Client: The target is a Mov34/MPN/PAD-1 family protein from Gammaproteobacteria: MNKYSYVFSFGDTKVFIHYKVMKIWQCYKQLSSKQNEAFGVLIGCNNEKKNNIFIRMVTEPYSLDKATRTSFSLKDPKHQEIVSKAFQRSHSLLGYLGTWHTHPEHNPIPSSIDIDDWDRCILRNTDRNLFFFIIGKDEPYLFYKKHNQYIKIKGDRYE

The starting minibinder is: MSPEEEKLADRIISLVKKLSKVLGDEDLAIGLDLIEEIYENEGNLEVFESALAKAEAIEEKYKGQ

A model of the two together, with the target as the first chain:
Amino acid sequence: MNKYSYVFSFGDTKVFIHYKVMKIWQCYKQLSSKQNEAFGVLIGCNNEKKNNIFIRMVTEPYSLDKATRTSFSLKDPKHQEIVSKAFQRSHSLLGYLGTWHTHPEHNPIPSSIDIDDWDRCILRNTDRNLFFFIIGKDEPYLFYKKHNQYIKIKGDRYE
Amino acid sequence: MSPEEEKLADRIISLVKKLSKVLGDEDLAIGLDLIEEIYENEGNLEVFESALAKAEAIEEKYKGQ
């Protein structure tokens, strides 16, 4: 647990973020609306006994991806390659858990484009719960779909 | 990866996978770190042997579960 530096809590569930993931998010913060969004997929596992989630790795923007100041498209095959490698090497312990992307505001709210994209991700992955992060100017926020609505969860440093 | 490293890796990862259904949060996090550590240290058999010993220590802790 000493390698996990941030946590999101809701109900009986905790979502732990690895310090390496937090470092990547810090590097990609969208400090102004003039910068393109940064984005990627989440890789991690579920501790079935405790109902807790570990975000161990993320992918990053790659050369075949497309991005604007307000949107992104995961076109580069490297995203799937990294997910598949993690899945294989871990004997299926690590897998796809959702997406992350950046917003320039301090307290981001998902756009209709974000919501439509997240809903499509869920429809393609009915075998697991998915988690979606918007990395705001100061800190990341977790969005999780519960009862047909996305709830917004603020995290804290995990000590 | 050498044939020796491959054997050790398979043992380590299979053991962590088997235990994943009963591990507490801290031990699961350690197990995931062991898997990453061996892939980051290919060519250093001592790292694989150490990782196996750590995985076996975790298994011993959970015997009877």

Consultant: Every structure and binding effect discussed here is a computed prediction, not a measurement.

Client: With isoleucine in place of Val16 and glutamate in place of Tyr39, would the binder lose grip?

Consultant: No, its predicted grip stays about the same. Ile16, on the first helix, gains packing against target Leu93, while Glu39, on the second, gives up most of tyrosine's contact with target Arg89. These may offset each other. The starting design remains our reference.

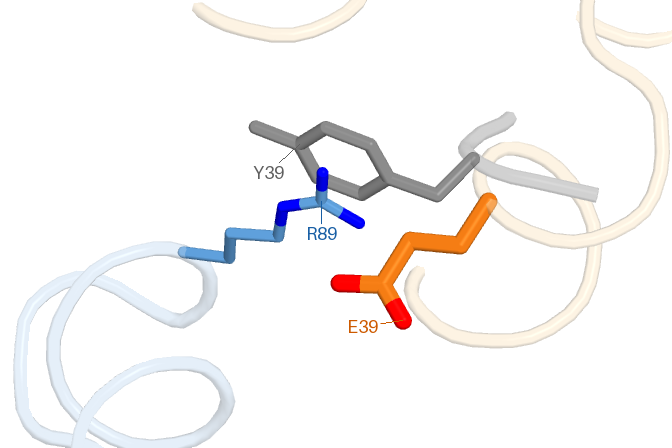
Glutamate in place of Tyr39 near target Arg89, with the old side chain gray, the new one orange and target residues blue. These views use one predicted model apiece and draw its polar contacts as dashes; the text counts only contacts that most of the models share.

Client: Give me a call on threonine in place of Asp25 and glutamate in place of Ile35: keep, cut, or indifferent?

Consultant: Cut; predicted binding worsens. Asp25, early in the second helix, hydrogen-bonds to target Asn47 and Asn52, and threonine keeps only the Asn52 bond. Glu35 gains salt bridges to target Arg56 and Arg89, but binder Asp33 loses its own to Arg56. Either substitution could be responsible.

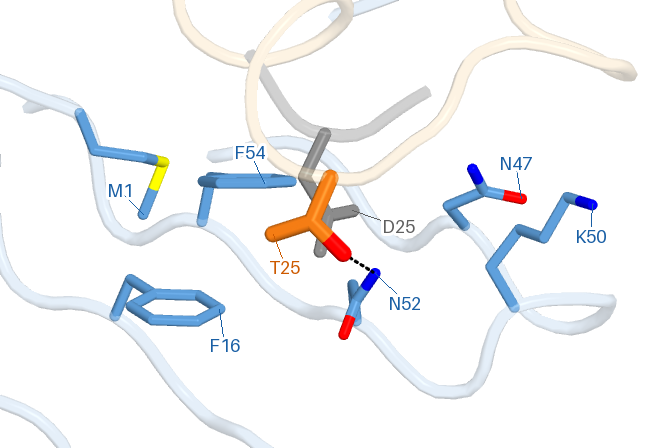
Threonine in place of Asp25, with target Asn47, Asn52 and Phe54.

Client: What would you expect from proline in place of Ile13 and glutamine in place of Leu28?

Consultant: Probably much weaker binding, with no reliable docked structure. In the reference, Ile13 rests against target Ser90 and His91, and Leu28 against target Asn47 and Phe54. Proline may disrupt the first helix, and polar glutamine may suit the Phe54 surface poorly.

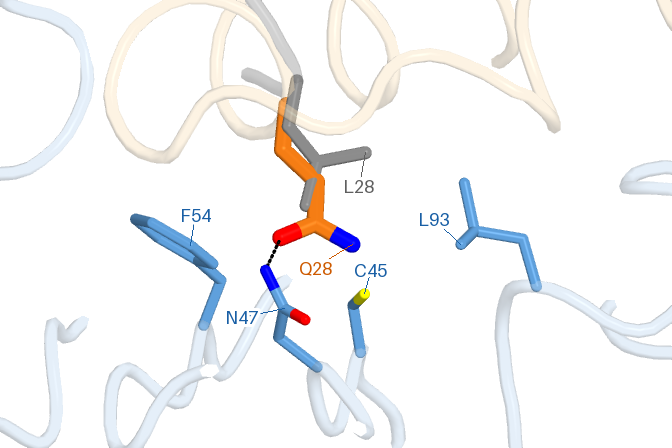
Glutamine in place of Leu28, with target Cys45, Asn47, Phe54 and Leu93.

Client: Do valine in place of Leu32 and phenylalanine in place of Ile35 strengthen the hold?

Consultant: No, predicted binding gets far weaker, and the model finds no convincing arrangement. Leu32, midway along the second helix, normally reaches target Cys45 and Leu93. Valine may fall short, or the ring at 35 may crowd a spot that isoleucine only grazes.

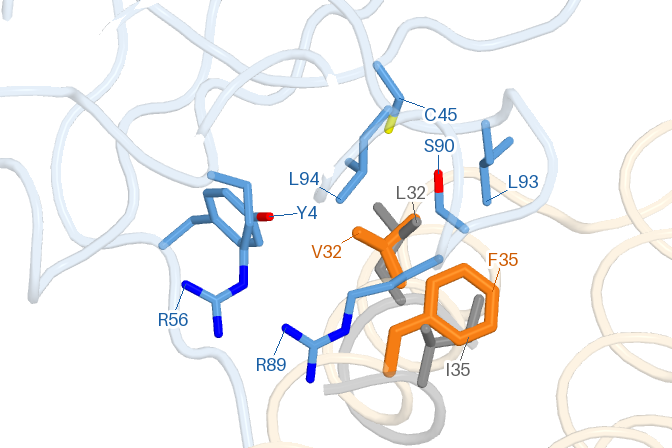
Valine in place of Leu32 and phenylalanine in place of Ile35, with target Cys45, Arg89 and Leu93.

Client: Consider arginine in place of Lys21 and aspartate in place of Glu40. Do they raise, lower, or preserve binding?

Consultant: They preserve it in the prediction, so the reference stands. Either side chain at 21, late in the first helix, just brushes target Lys49. The shorter Asp40 loses glutamate's salt bridge to target Lys20, suggesting that bridge is dispensable.

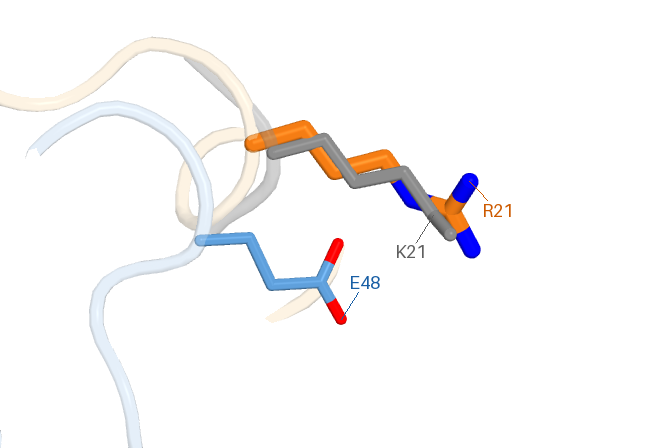
Arginine in place of Lys21, with target Glu48.

Client: True or false: with glutamine in place of Asp10 and aspartate in place of Tyr39, the design binds less tightly than the reference.

Consultant: True, as modelled. Gln10, on the first helix, loses a faint contact with target His91. Asp39 stays against target Arg89 and adds a salt bridge, so the contacts don't readily explain the decline.

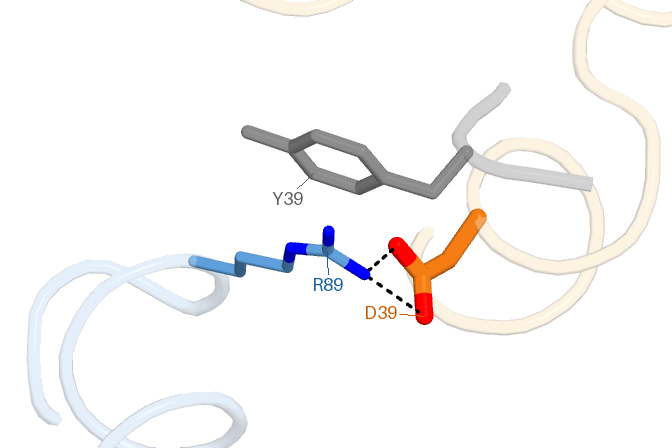
Aspartate in place of Tyr39, with target Arg89.

Client: Would isoleucine in place of Val22 and phenylalanine in place of Leu28 loosen the grip?

Consultant: No, the predicted grip tightens, and this becomes the reference. Ile22, ending the first helix, retains the backbone hydrogen bond to target Lys49. Phe28 keeps leucine's contacts with target Asn47 and Phe54 and adds Cys45 and Asn46. A broad ring plausibly covers these strands better, though its effect isn't isolated.

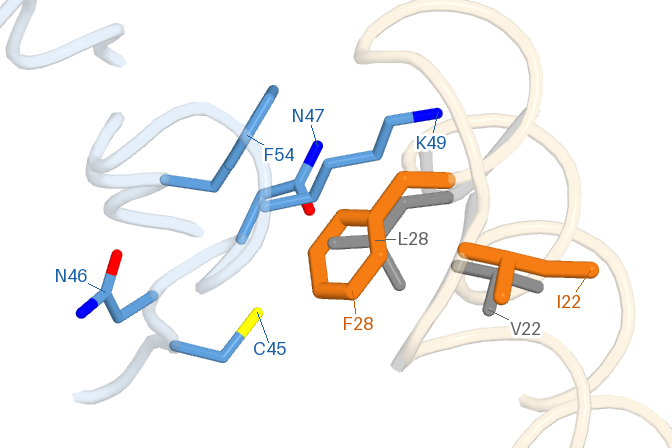
Phenylalanine in place of Leu28 and isoleucine in place of Val22, with target Cys45, Asn46, Asn47, Lys49 and Phe54.

Client: Keep, cut, or indifferent on glutamine in place of Glu36?

Consultant: Cut; predicted binding worsens sharply. From the second helix, Glu36 forms salt bridges with target Lys20 and Arg56. Glutamine, similar in size but neutral, makes neither and simply lies against target Arg56 and Met57. As the only substitution, it argues strongly for negative charge here.

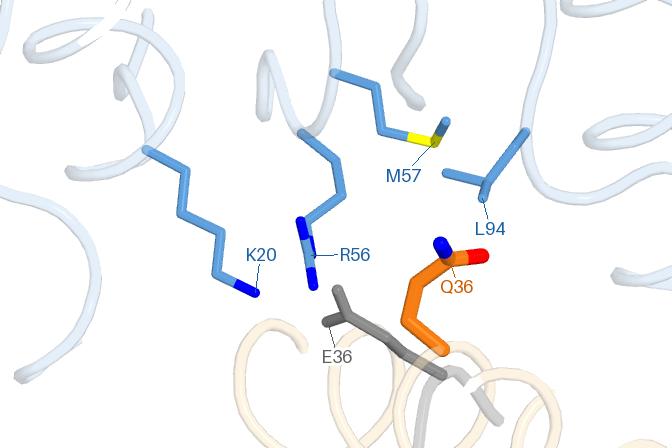
Glutamine in place of Glu36, with target Lys20, Arg56 and Met57.

Client: What should tryptophan in place of Asp33 and serine in place of Tyr39 do to binding, if anything?

Consultant: Probably weaken it greatly; no dependable complex emerges. In the reference, Asp33, on the second helix, touches target Lys3 and pairs with target Arg56. Tryptophan replaces that charge with bulk, while serine offers target Arg89 little surface. Both could contribute.

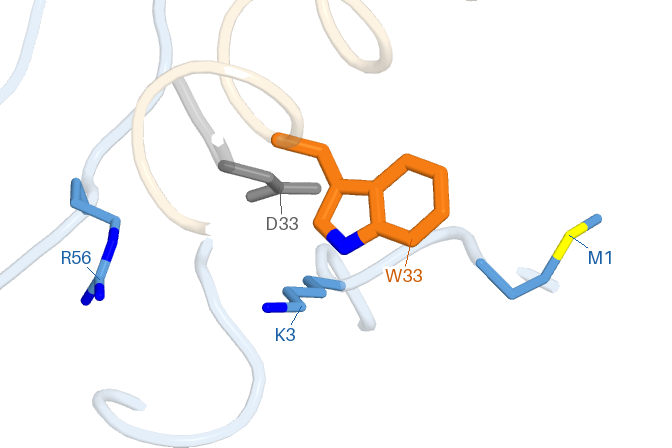
Tryptophan in place of Asp33, with target Met1, Lys3 and Arg56.

Client: Do phenylalanine in place of Tyr39 and arginine in place of Lys54 strengthen the hold?

Consultant: No, predicted binding gets weaker. Phe39 still leans on target Arg89, and binder position 54, on the third helix, has no lasting target contact either way. Tyrosine's hydroxyl might matter, but the contacts leave the cause open.

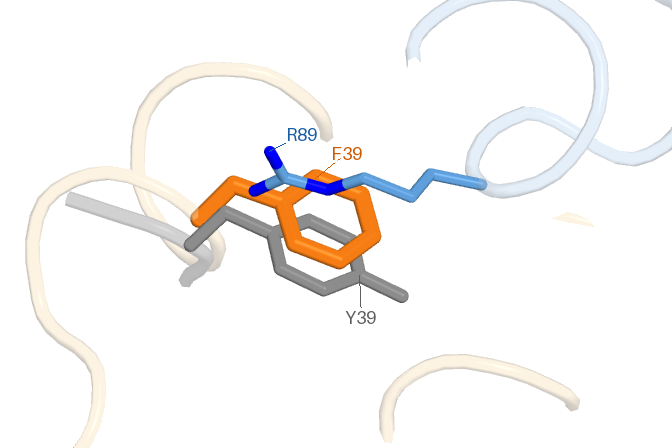
Phenylalanine in place of Tyr39, with target Arg89.

Client: Consider threonine in place of Asp33 and aspartate in place of Tyr39. Is binding raised, lowered, or preserved?

Consultant: Lowered, by prediction. Thr33 still touches target Lys3 but forfeits the salt bridge to target Arg56. Asp39 trades packing on target Arg89 for a salt bridge, which apparently cannot make up for what the two substitutions remove.

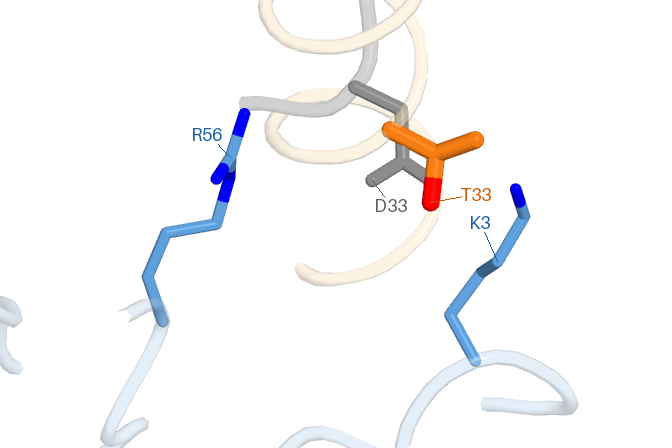
Threonine in place of Asp33, with target Lys3 and Arg56.

Client: True or false: arginine in place of Lys17 and glutamate in place of Asp25 give looser binding than the reference.

Consultant: True; predicted binding is much looser. Arg17, on the first helix, keeps lysine's hydrogen bond to the backbone of target His91. Glu25 abandons target Asn47 and Asn52 for target Lys14 and Phe16, and binder Ile22 loses its backbone bond. Glutamate may be too long for aspartate's niche.

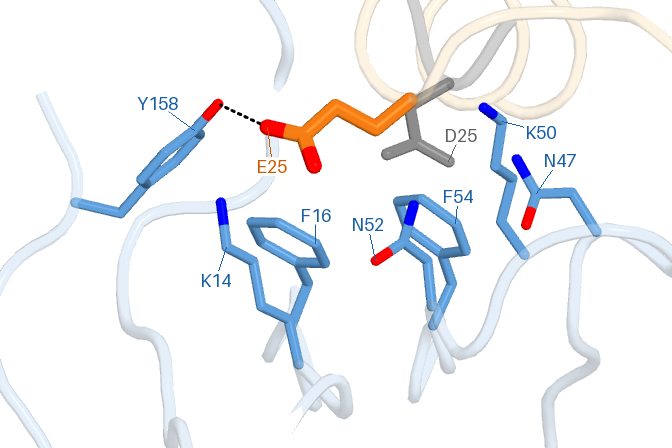
Glutamate in place of Asp25, with target Lys14, Phe16, Asn47 and Asn52.

Client: With phenylalanine in place of Lys17 and tryptophan in place of Asp33, would the binder lose grip?

Consultant: Yes, the predicted grip loosens drastically, leaving no trustworthy placement. Phenylalanine cannot supply lysine's hydrogen bond to target His91, nor tryptophan the salt bridge to target Arg56. Both Trp33 designs fare this way, though each carries another substitution.

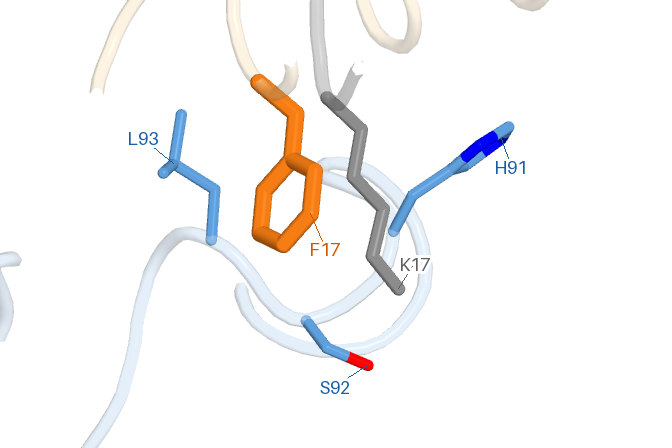
Phenylalanine in place of Lys17, with target His91, Ser92 and Leu93.

Client: Your call on threonine in place of Ala29: keep, cut, or indifferent?

Consultant: Keep; predicted binding improves, making this the reference. Alanine, on the second helix, hardly reaches the target. Threonine nestles against target Tyr4 and Phe54 and hydrogen-bonds to the backbone of target Met1, while binder Asp33 gains a salt bridge to target Lys3. The slightly larger side chain appears to fill a gap.

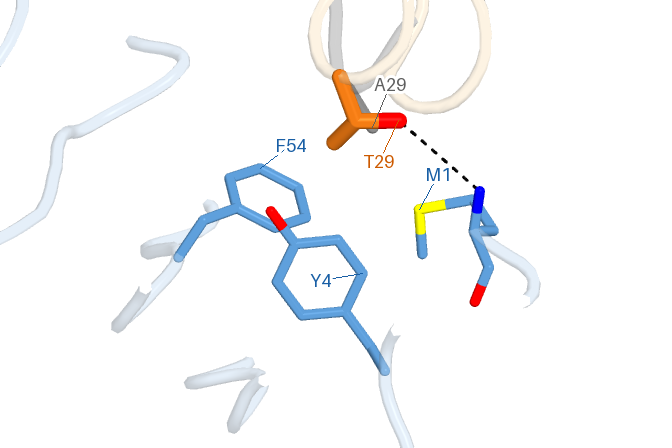
Threonine in place of Ala29, with target Met1, Tyr4 and Phe54.

Client: What do you expect of tyrosine in place of Ile35 and aspartate in place of Tyr39?

Consultant: Probably far weaker binding. Tyr35 presses against target Ser90, Leu93 and Leu94, and Asp39 pairs with target Arg56 and Arg89. But the binder shifts, losing its backbone bonds from Ile22 and Leu23 to target Lys49 and Asn47. The new contacts seem to cost the original fit.

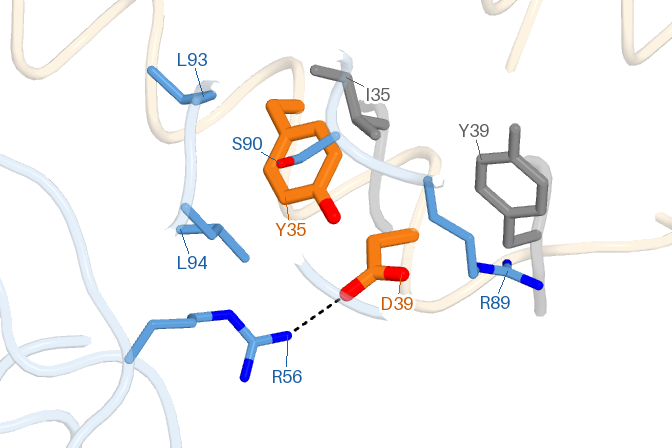
Tyrosine in place of Ile35 and aspartate in place of Tyr39, with target Arg56, Arg89, Ser90, Leu93 and Leu94.

Client: Do isoleucine in place of Leu23 and lysine in place of Tyr39 strengthen the hold?

Consultant: No, predicted binding gets much weaker. Ile23, in the loop between the first two helices, retains the backbone bond to target Asn47. Lys39 scarcely meets target Arg89, possibly because like charges repel, though branched isoleucine could also strain the loop.

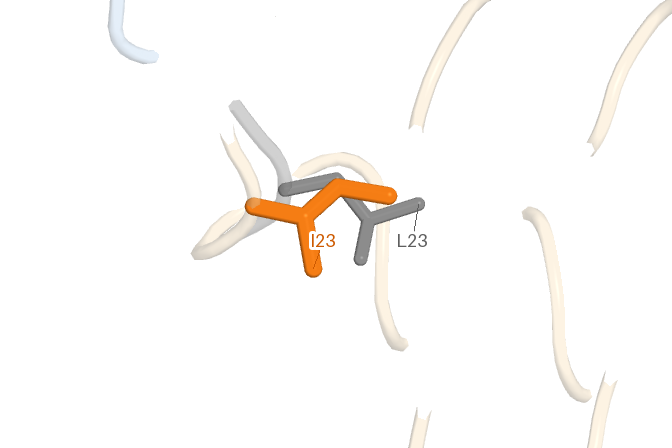
Isoleucine in place of Leu23, with no target residue close enough to draw.

Client: Consider tyrosine in place of Lys21 and glutamate in place of Asp25. Do they raise, lower, or preserve binding?

Consultant: They lower it greatly in the model. Tyr21 gains contact with target Glu48, but Glu25 again loses the bonds to target Asn47 and Asn52, and binder Thr29 loses hold of target Met1 and Phe54. The repetition casts suspicion on glutamate.

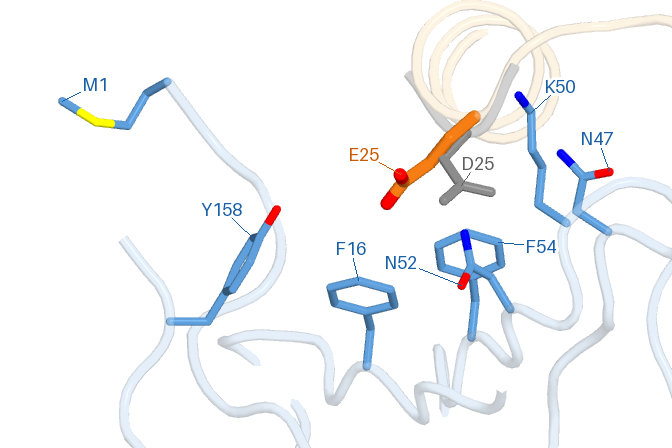
Glutamate in place of Asp25, with target Met1, Phe16, Asn47, Asn52 and Phe54.

Client: True or false: with alanine in place of Leu23 and aspartate in place of Gly24, the design binds less tightly than the reference.

Consultant: False; it is predicted to bind more tightly and becomes the reference. Ala23 preserves the backbone bond to target Asn47. Beside it in the loop, Asp24 forms a salt bridge with target Lys50, which glycine only skimmed. Binder Ser20 also gains backbone bonds to target Glu48 and Lys49. The two loops seem to fit more closely, though neither substitution can take sole credit.

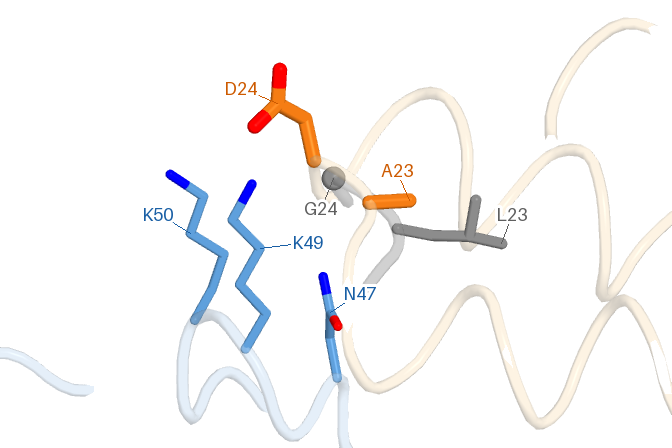
Alanine in place of Leu23 and aspartate in place of Gly24, with target Asn47, Lys49 and Lys50.

Client: Which design is best overall?

Consultant: That one, carrying Ile22, Ala23, Asp24, Phe28 and Thr29. It has a confidently modelled interface and is predicted to bind far better than the start: MSPEEEKLADRIISLVKKLSKIADDEDFTIGLDLIEEIYENEGNLEVFESALAKAEAIEEKYKGQ

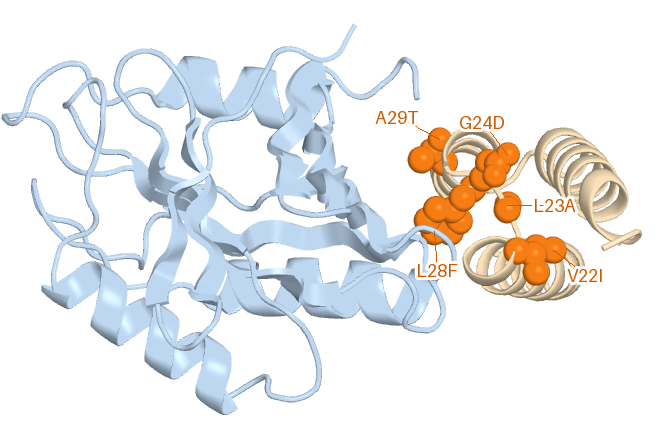
The final complex, with the target pale blue, the binder pale orange and side chains that differ from the start as orange spheres.

Client: What does this target want from a binder?

Consultant: The predictions favor a second helix that covers the target's strands, with Phe28 and Leu32 around target Cys45, and Thr29 against target Tyr4 and Phe54. They favor acids facing the target's positive charges: Glu36 for Lys20 and Arg56, Asp33 for Lys3 and Arg56, and Asp24 for Lys50. Binder position 25 seems to need short aspartate to bond with target Asn47 and Asn52.

They also favor keeping Ile13 and Lys17 against target His91, Tyr39 against target Arg89, and the binder's backbone bonds to target residues 47 to 49. They disfavor neutralizing binder position 36, lengthening 25, putting rings at 33 or 35, and placing proline in the first helix. Only Glu36 and Thr29 have the support of single substitutions; the rest is inferred from pairs and contacts.